# Tuning a helical minibinder against a Novosphingobium GST-domain protein

The starting design is an 86-residue minibinder that lays two helices against its target, a GST N-terminal domain-containing protein from Novosphingobium. The target sequence shown may be one domain of that protein.

Target: MTDPFRPVLYLKSTCPHCLKLRIFLLEAGLLDRFEQRIFTQGDDAEAAIRAELALHFDKVTFPTVQYEPGRFMKDSDAIIAHYAAEAGLDSARLPVFAAYAGSVLPKYMEVRKELNALKQDT

Starting design: SSSSSRKEARELQEDFARLIRMLEGAMNADDDDDEEDDDPPPSGGRRERIANVLRQLYFVHDEWSPEAELLQRLLERQQRRRRRRR

Co-folded model of the target and the binder:
């Protein structure tokens, strides 16, 4: 008897959008549904994950979810919207998610943008 | 402006600490559900799932914190130079 398919998350450990997705799924009570394949840049898992996803996409990005066998979805916001709709949830009402996605992440993006601008000028 | 960016870099560090406290508090507060000790928690129980996300948050914090500190120092040097030269 075959086991039911468990959806797979493909995640980069330092990716802020991967963390956004994981925080949403955790707070929504959905995270344990998924097998999580996480890599850090340069480790052995990176090559295997990228090779698997390259069979299905011209451009490999993270996060990616395999929600059914051979069927994938990319883009953290699209994935969040999909599972929020499935669960009947409003992600904006989840306090941990709102703190990360509404405050921490936008402030980090601005810090990163400003640093990159300063590096190009030096 | 550089004043706004410097404020955001400082606030990022404060917001990170707050976010970490929210998750740590959630992990500890929900551990007060001792009434559910009748069954062993499933593999990857709620506390363990929160801890796993916390580990990623700590990892990201270790990567972002030096960048935020560097930005703060660079903007503070620029601010001091502008004030002294004006």
């Amino acid at each position: 008897m075959t086991d039911p398919f468990r959806p797979v998350l493909y995640l980069k450990s330092t990716c802020p959008h991967c963390l956004k997705l994981r925080i949403f799924l955790l707070e929504a009570g959905l995270l344990d549904r998924f097998e999580q394949r996480i890599f850090t840049q340069g480790d052995d898992a990176e090559a295997a994950i990228r090779a698997e996803l390259a069979l299905h996409f011209d451009k490999v990005t993270f996060p990616t979810v395999q929600y059914e066998p051979g069927r994938f979805m990319k883009d953290s916001d699209a994935i969040i919207a999909h599972y929020a709709a499935e669960a009947g949830l409003d992600s904006a009402r989840l306090p941990v998610f709102a703190a990360y996605a509404g405050s921490v992440l936008p402030k980090y993006m601005e810090v990163r943008k400003e640093l990159n601008a300063l590096k190009q000028d030096t | 402006s550089s004043s706004s960016s410097r404020k955001e870099a400082r606030e990022l560090q404060e917001d990170f600490a707050r976010l970490i406290r929210m998750l740590e508090g959630a992990m500890n507060a929900d551990d007060d559900d001792d009434e559910e000790d009748d069954d062993p928690p499933p593999s990857g129980g709620r506390r363990e799932r929160i801890a796993n996300v916390l580990r990623q948050l700590y990892f990201v914090h270790d990567e972002w914190s030096p960048e935020a500190e560097l930005l703060q120092r660079l903007l503070e040097r620029q601010q001091r130079r502008r004030r002294r030269r004006r």

Binder helix 1 runs along the target from E114 to P95. Helix 2 crosses target L26, R22, L19 and P16, then reaches Y108, L115 and L118. All structures and outcomes here come from computation, and none has been confirmed by experiment.

Each candidate is made from the current lead, initially the starting design, and compared with it. Mutations always refer to binder residues.

## Polar contacts and the face of helix 2

The first candidate is E11Y/R49D/W64L. Binder E11 forms a salt bridge with target K107, and binder R49 forms one with target D32. Binder W64 lies against target P16, Y100 and Y108, hydrogen bonding to the last. In the model, these mutations shift binding very unfavorably. No reliable complex emerges. Broken charge pairs and the loss of a broad aromatic ring are all plausible causes, and they cannot be separated here.

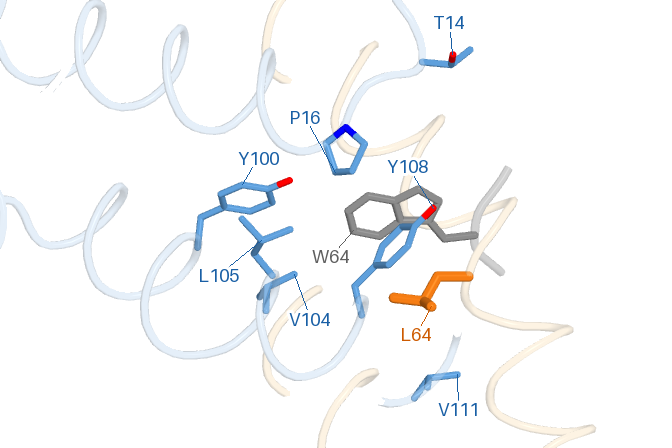
W64L near target P16, Y100 and Y108, with the old side chain gray, the new one orange and target residues blue, as in all the close-ups. Only one of the repeated predictions is pictured each time, with dashes for its possible hydrogen bonds; the text goes by what most predictions agree on, which may be fewer bonds.

Next is G25S/I50L. Binder G25 has no regular partner on the target, while binder I50 rests on target L26. Predicted affinity drops sharply. The binder's placement becomes uncertain, and the contacts do not explain why such modest changes cost so much.

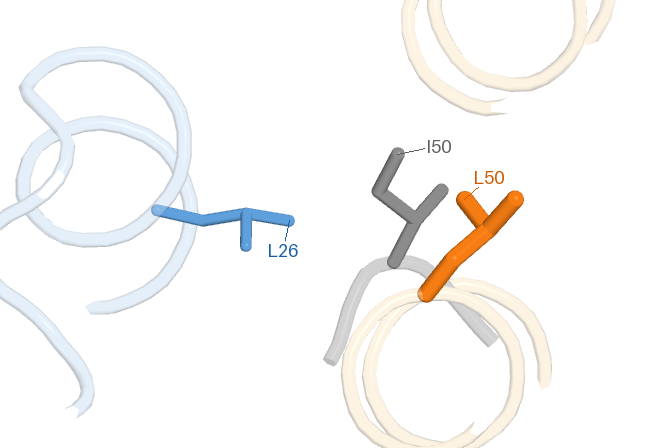
I50L beside target L26.

In S5R/Q56L/E67D, binder S5 starts against target E114. Binder Q56 touches target L19 and hydrogen bonds to R22 and the S13 backbone. Binder E67 hydrogen bonds to target Y108 and touches L115. Carrying these mutations, the binder is expected to attach far less firmly. The model finds no dependable arrangement. The shorter aspartate may fail to reach target Y108, but the other mutations could also contribute.

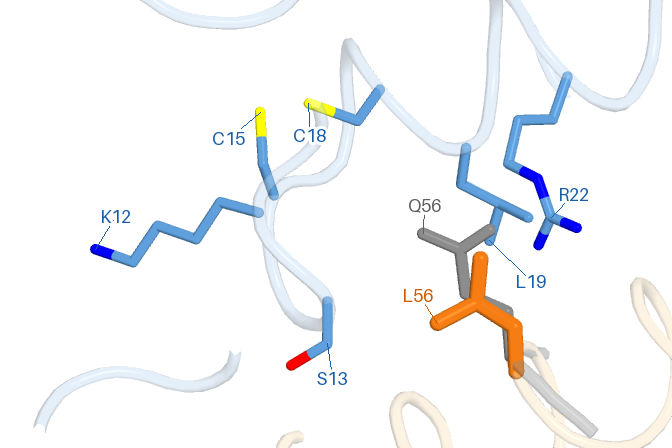
Q56L near target S13, L19 and R22, overlaid on the starting pose.

## Helix 1 along target V96 to K107

M22L/L23A/N52V alters both helices. Binder M22 covers target P95 and V96, binder L23 also meets V96, and binder N52 hydrogen bonds to target R22. Placed in the current lead, the set moves computed binding strongly in the wrong direction. The complex is poorly defined. Thinner coverage of target V96 may matter, as may valine's inability to hydrogen bond through its side chain.

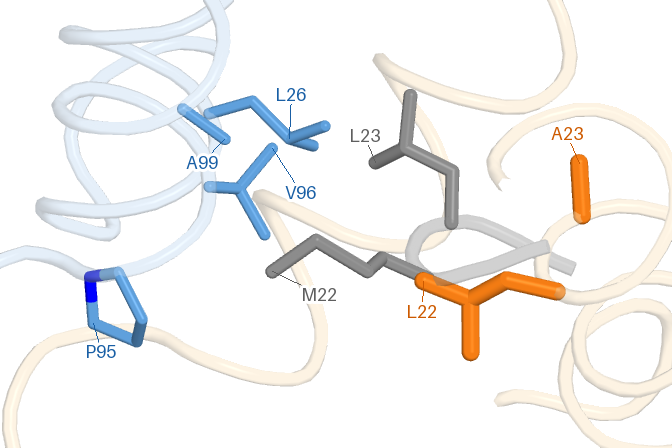
M22L/L23A near target P95 and V96, overlaid on the starting pose.

L19K/L74N replaces two leucines: binder L19, which sits on target V96 and Y100, and binder L74, which sits on target L118. Modelled affinity is greatly reduced, with no trustworthy pose. Both mutations put polar groups against nonpolar surface, where they would probably shed water without finding a compensating partner.

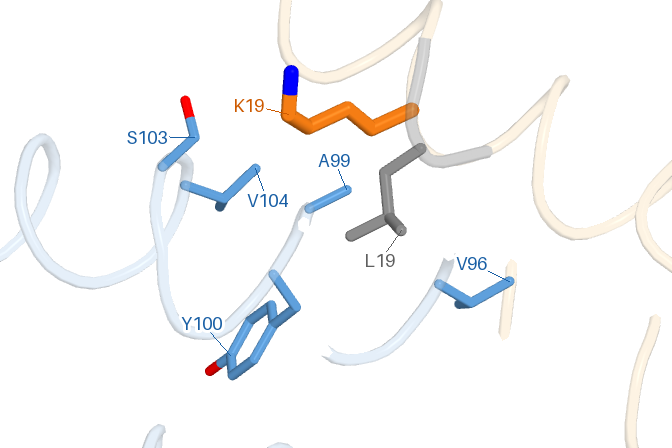
L19K near target V96, Y100 and V104, overlaid on the starting pose.

D15Y/L19E/I50V revisits binder L19 and I50, with their contacts to target V96 and Y100 and to L26, respectively. It also replaces binder D15, which hydrogen bonds to target S103 and pairs with K107. This binder is predicted to hold on much more weakly. Its position is unresolved. Tyrosine cannot form the salt bridge, and a charge of either sign may be unwelcome at binder position 19.

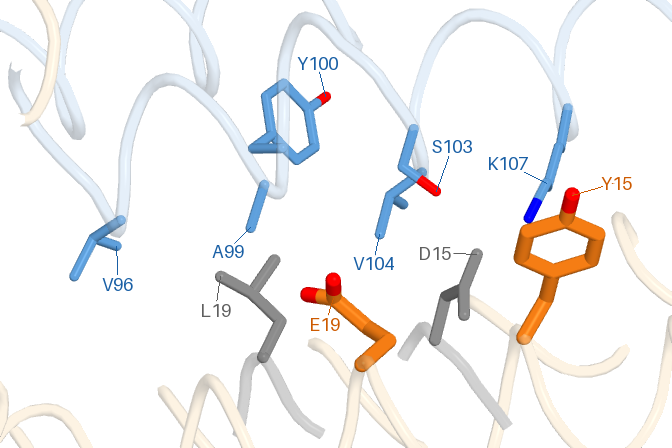
D15Y/L19E near target Y100, S103 and K107, overlaid on the starting pose.

E11D/V53I shortens binder E11, the salt-bridge partner of target K107, and enlarges binder V53, which touches target L26. The predicted shift in binding is large and unfavorable. No clear docking results. Aspartate keeps the charge but may lack the reach, although this pair cannot establish that.

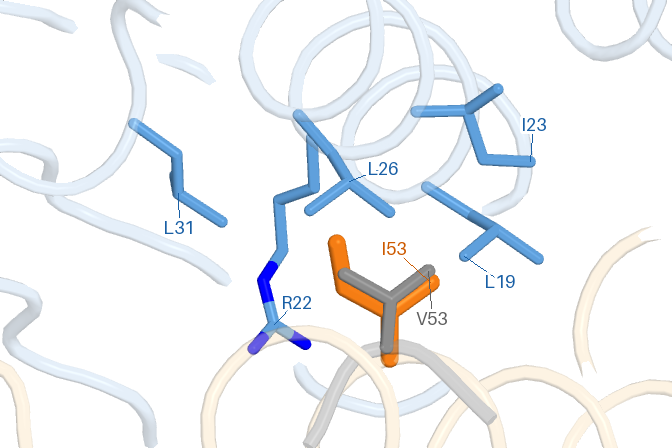
V53I among target L19, R22, I23 and L26.

D15G/L19A/L23Q changes a run of helix 1 contacts: binder D15 with target S103 and K107, binder L19 with target V96 and Y100, and binder L23 with target V96. Computed affinity falls steeply, and the model cannot place the binder with confidence. Glycine tends to loosen helices, while alanine and glutamine offer less nonpolar surface. Every replacement of binder L19 has fared poorly, though always alongside other mutations.

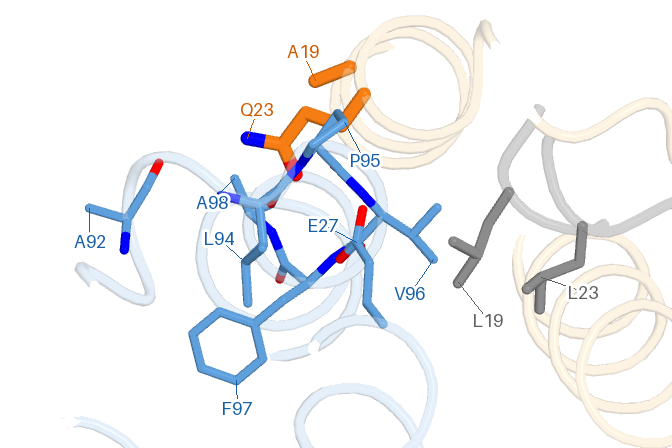
L19A/L23Q near target P95 and V96, overlaid on the starting pose.

## The nonpolar surfaces around target V104 and L26

In L12F/I50L/V53I, binder L12 starts against target V104, K107 and Y108, and binder I50 and V53 both meet target L26. With these mutations, the binder is predicted to attach more firmly, and the candidate becomes the current lead.

Binder F12 keeps the leucine's partners, I53 stays on target L26, and L50 makes no lasting contact. Binder E67 now also leans on target Y108. The larger ring plausibly fills its site better, but no candidate tests it alone. I50L and V53I each appeared in an earlier setback, so neither is prohibitive in every context.

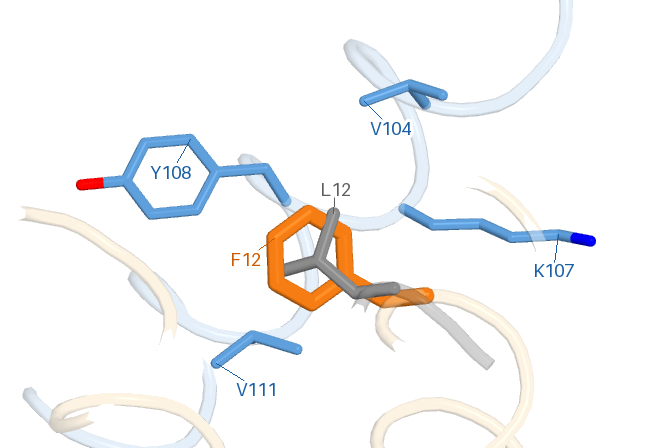
L12F against target V104, K107, Y108 and V111.

F16I/F59Y changes binder F16, which rests on target V104, and binder F59, which started beside target T14. Introduced into the current lead, the pair is modelled as strongly unfavorable for binding. The pose becomes unreliable. Isoleucine is shorter than phenylalanine and branches near the backbone, so it may leave a gap at target V104.

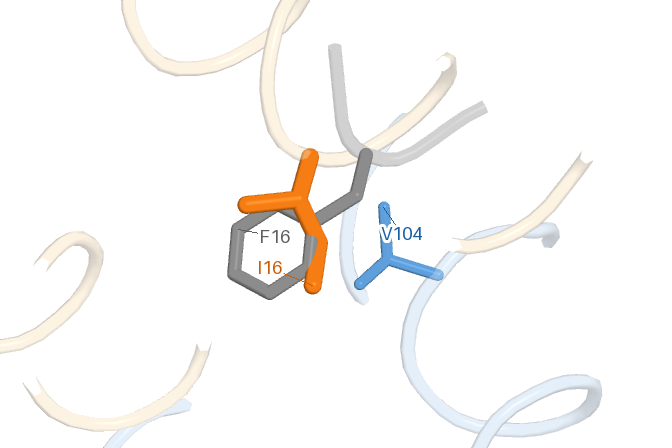
F16I beside target V104.

V60S/A68L involves little direct contact. In the current lead, binder V60 has no consistent target partner, and binder A68 only grazes target V111. Expected affinity is much lower, and no well-defined complex forms. The contacts give no clear explanation, though a polar serine or a bulkier leucine could disturb nearby packing.

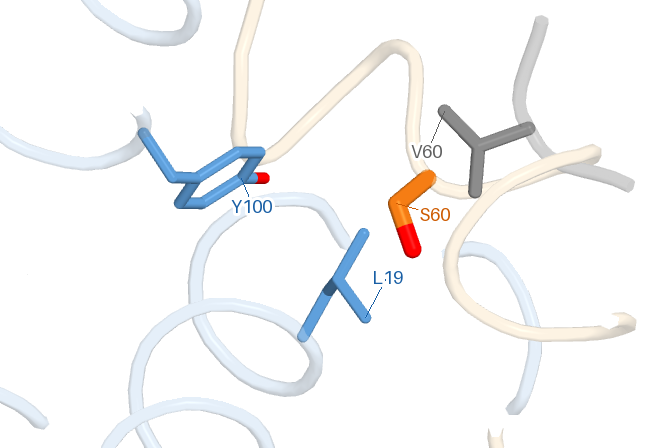
V60S near target L19 and Y100, overlaid on the current lead's pose.

## The interface from target E114 to R22

In S5Q/E48A, binder S5 now just brushes target E114, and binder E48 makes no regular contact. Carrying the pair, the binder is expected to grip more firmly, and this becomes the current lead. Binder Q5 lies against target E114 and hydrogen bonds to it, while A48 stays out of contact. Glutamine's longer reach is a reasonable explanation, but helix-favoring alanine may also help.

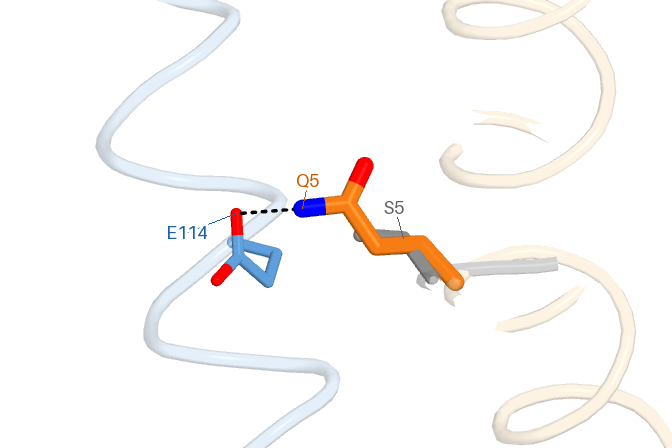
S5Q beside target E114.

M22L/E24Q replaces binder M22, which covers target P95 and V96, and binder E24, which has no steady partner. The pair shifts predicted binding sharply for the worse, leaving the binder without a credible placement. Both candidates containing M22L have fared badly. Flexible methionine may fit here better than branched leucine, although the mutation is never isolated.

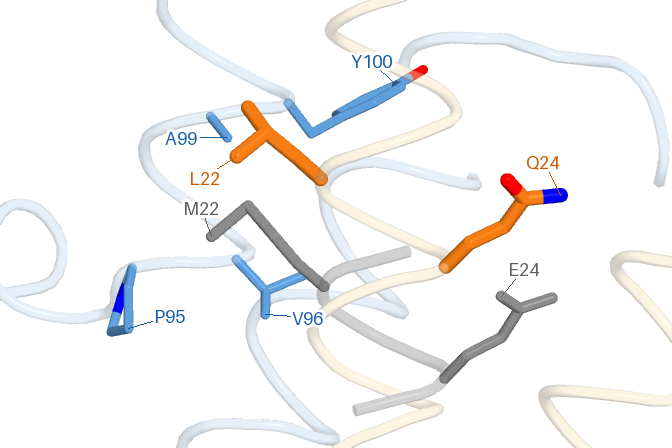
M22L/E24Q near target P95, V96 and A99, overlaid on the current lead's pose.

In R21A/Q56L, binder R21 has no consistent target contact, and binder Q56 hydrogen bonds to the backbone of target S13. Predicted affinity improves, and both mutations are carried forward.

Binder L56 nestles against target L19 and R22, while A21 makes no steady contact. Binder F12 now reaches target V111. Binder R49 trades its salt bridge with target D32 for a hydrogen bond to the L26 backbone and contact with G29. Binder N52 and I53 lose their contacts with target R22. Leucine probably suits target L19 and the hydrocarbon stem of R22, though R21A may share the credit. The earlier setback with Q56L may therefore reflect S5R, E67D or the different background.

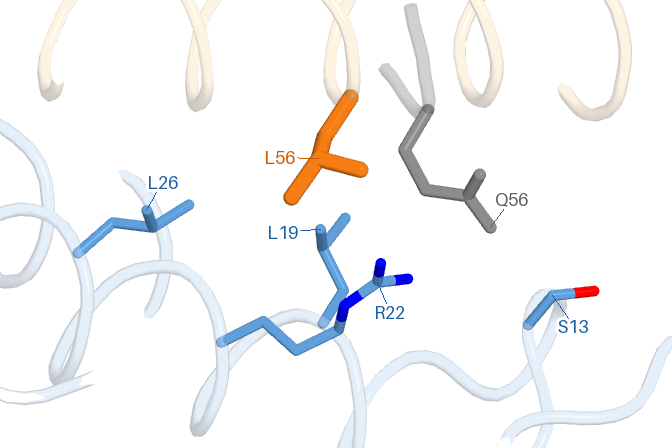
Q56L near target S13, L19, R22 and L26.

## The target's S13 loop and C-terminal helix

F59Y/L70M changes binder F59, now in slight contact with target S13, and binder L70, which lies on target L115. The binder is predicted to attach about as firmly as before, so the current lead stays. Binder Y59 hydrogen bonds to target S13 and touches T14, and M70 keeps the contact with target L115. An added hydrogen bond need not bring a net gain, perhaps because it replaces bonds to water. Tolerance of F59Y here points toward F16I as the earlier problem.

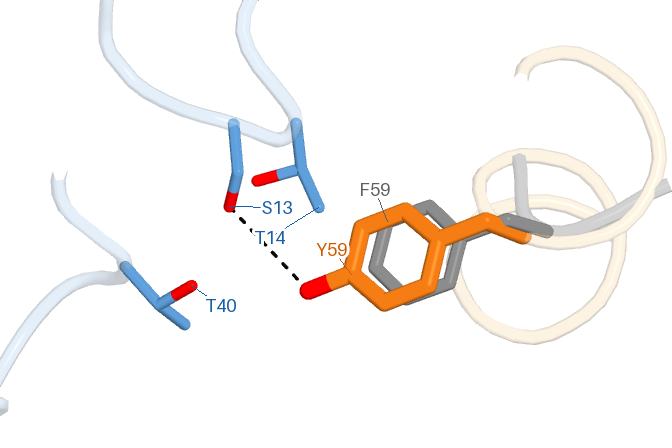
F59Y near target S13 and T14.

F12M/L70A replaces binder F12, which spans target V104, K107, Y108 and V111, and binder L70, the partner of target L115. Computed binding shifts very unfavorably, and the pair is not kept. Binder M12 no longer meets target V104, and A70 scarcely reaches target L115. Binder E11 also loses its packing against target K107, as does binder L19 against target V104. Reduced nonpolar coverage at either mutated site could explain the decline.

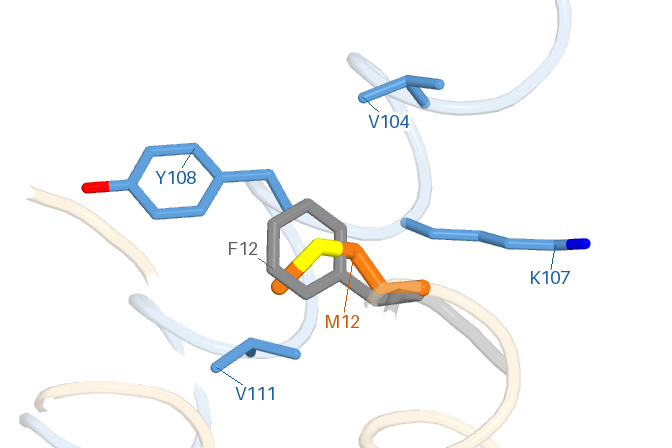
F12M near target V104, K107, Y108 and V111.

## The interface as a whole

The best design carries S5Q/L12F/R21A/E48A/I50L/V53I/Q56L. Its interface is modelled with confidence, and its predicted binding is far better than that of the starting design.

Final design: SSSSQRKEAREFQEDFARLIAMLEGAMNADDDDDEEDDDPPPSGGRRARLANILRLLYFVHDEWSPEAELLQRLLERQQRRRRRRR

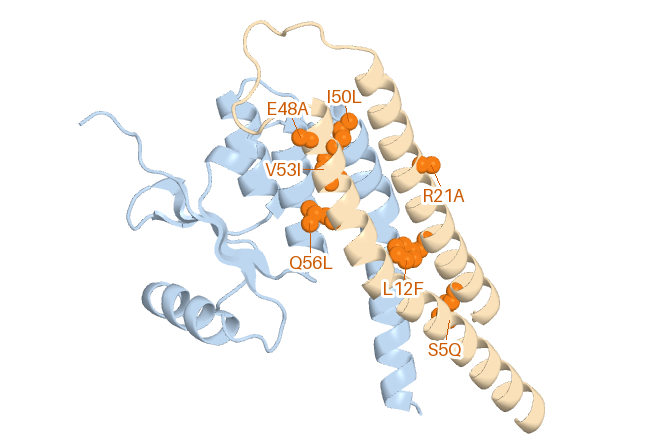
The final complex, with the target pale blue, the binder pale orange and the side chains that differ from the start as orange spheres.

Because mutations came in groups, preferences at single positions remain inferences. On helix 1, the predictions favor phenylalanines at binder positions 12 and 16 around target V104. They favor leucine at 19 against target Y100 and V104, and methionine at 22 with leucine at 23 over target V96. Among the polar contacts, they support binder Q5 at target E114, binder E11 beside target K107, and binder D15 at target S103 and K107.

On helix 2, they favor nonpolar binder I53 on target L26, with binder L56 and V60 on target L19. Binder W64 and E67 supply packing and hydrogen bonds to target Y108. Binder leucines 70, 71, 74 and 75 cover the target's V111 to L118 stretch, and methionine appears acceptable at 70.

The predictions argue against placing charged or polar groups on these nonpolar patches, shrinking the large side chains that cover them, or disturbing the acidic partners of target K107. The design they favor covers the nonpolar surface closely, with polar side chains long enough to reach their partners.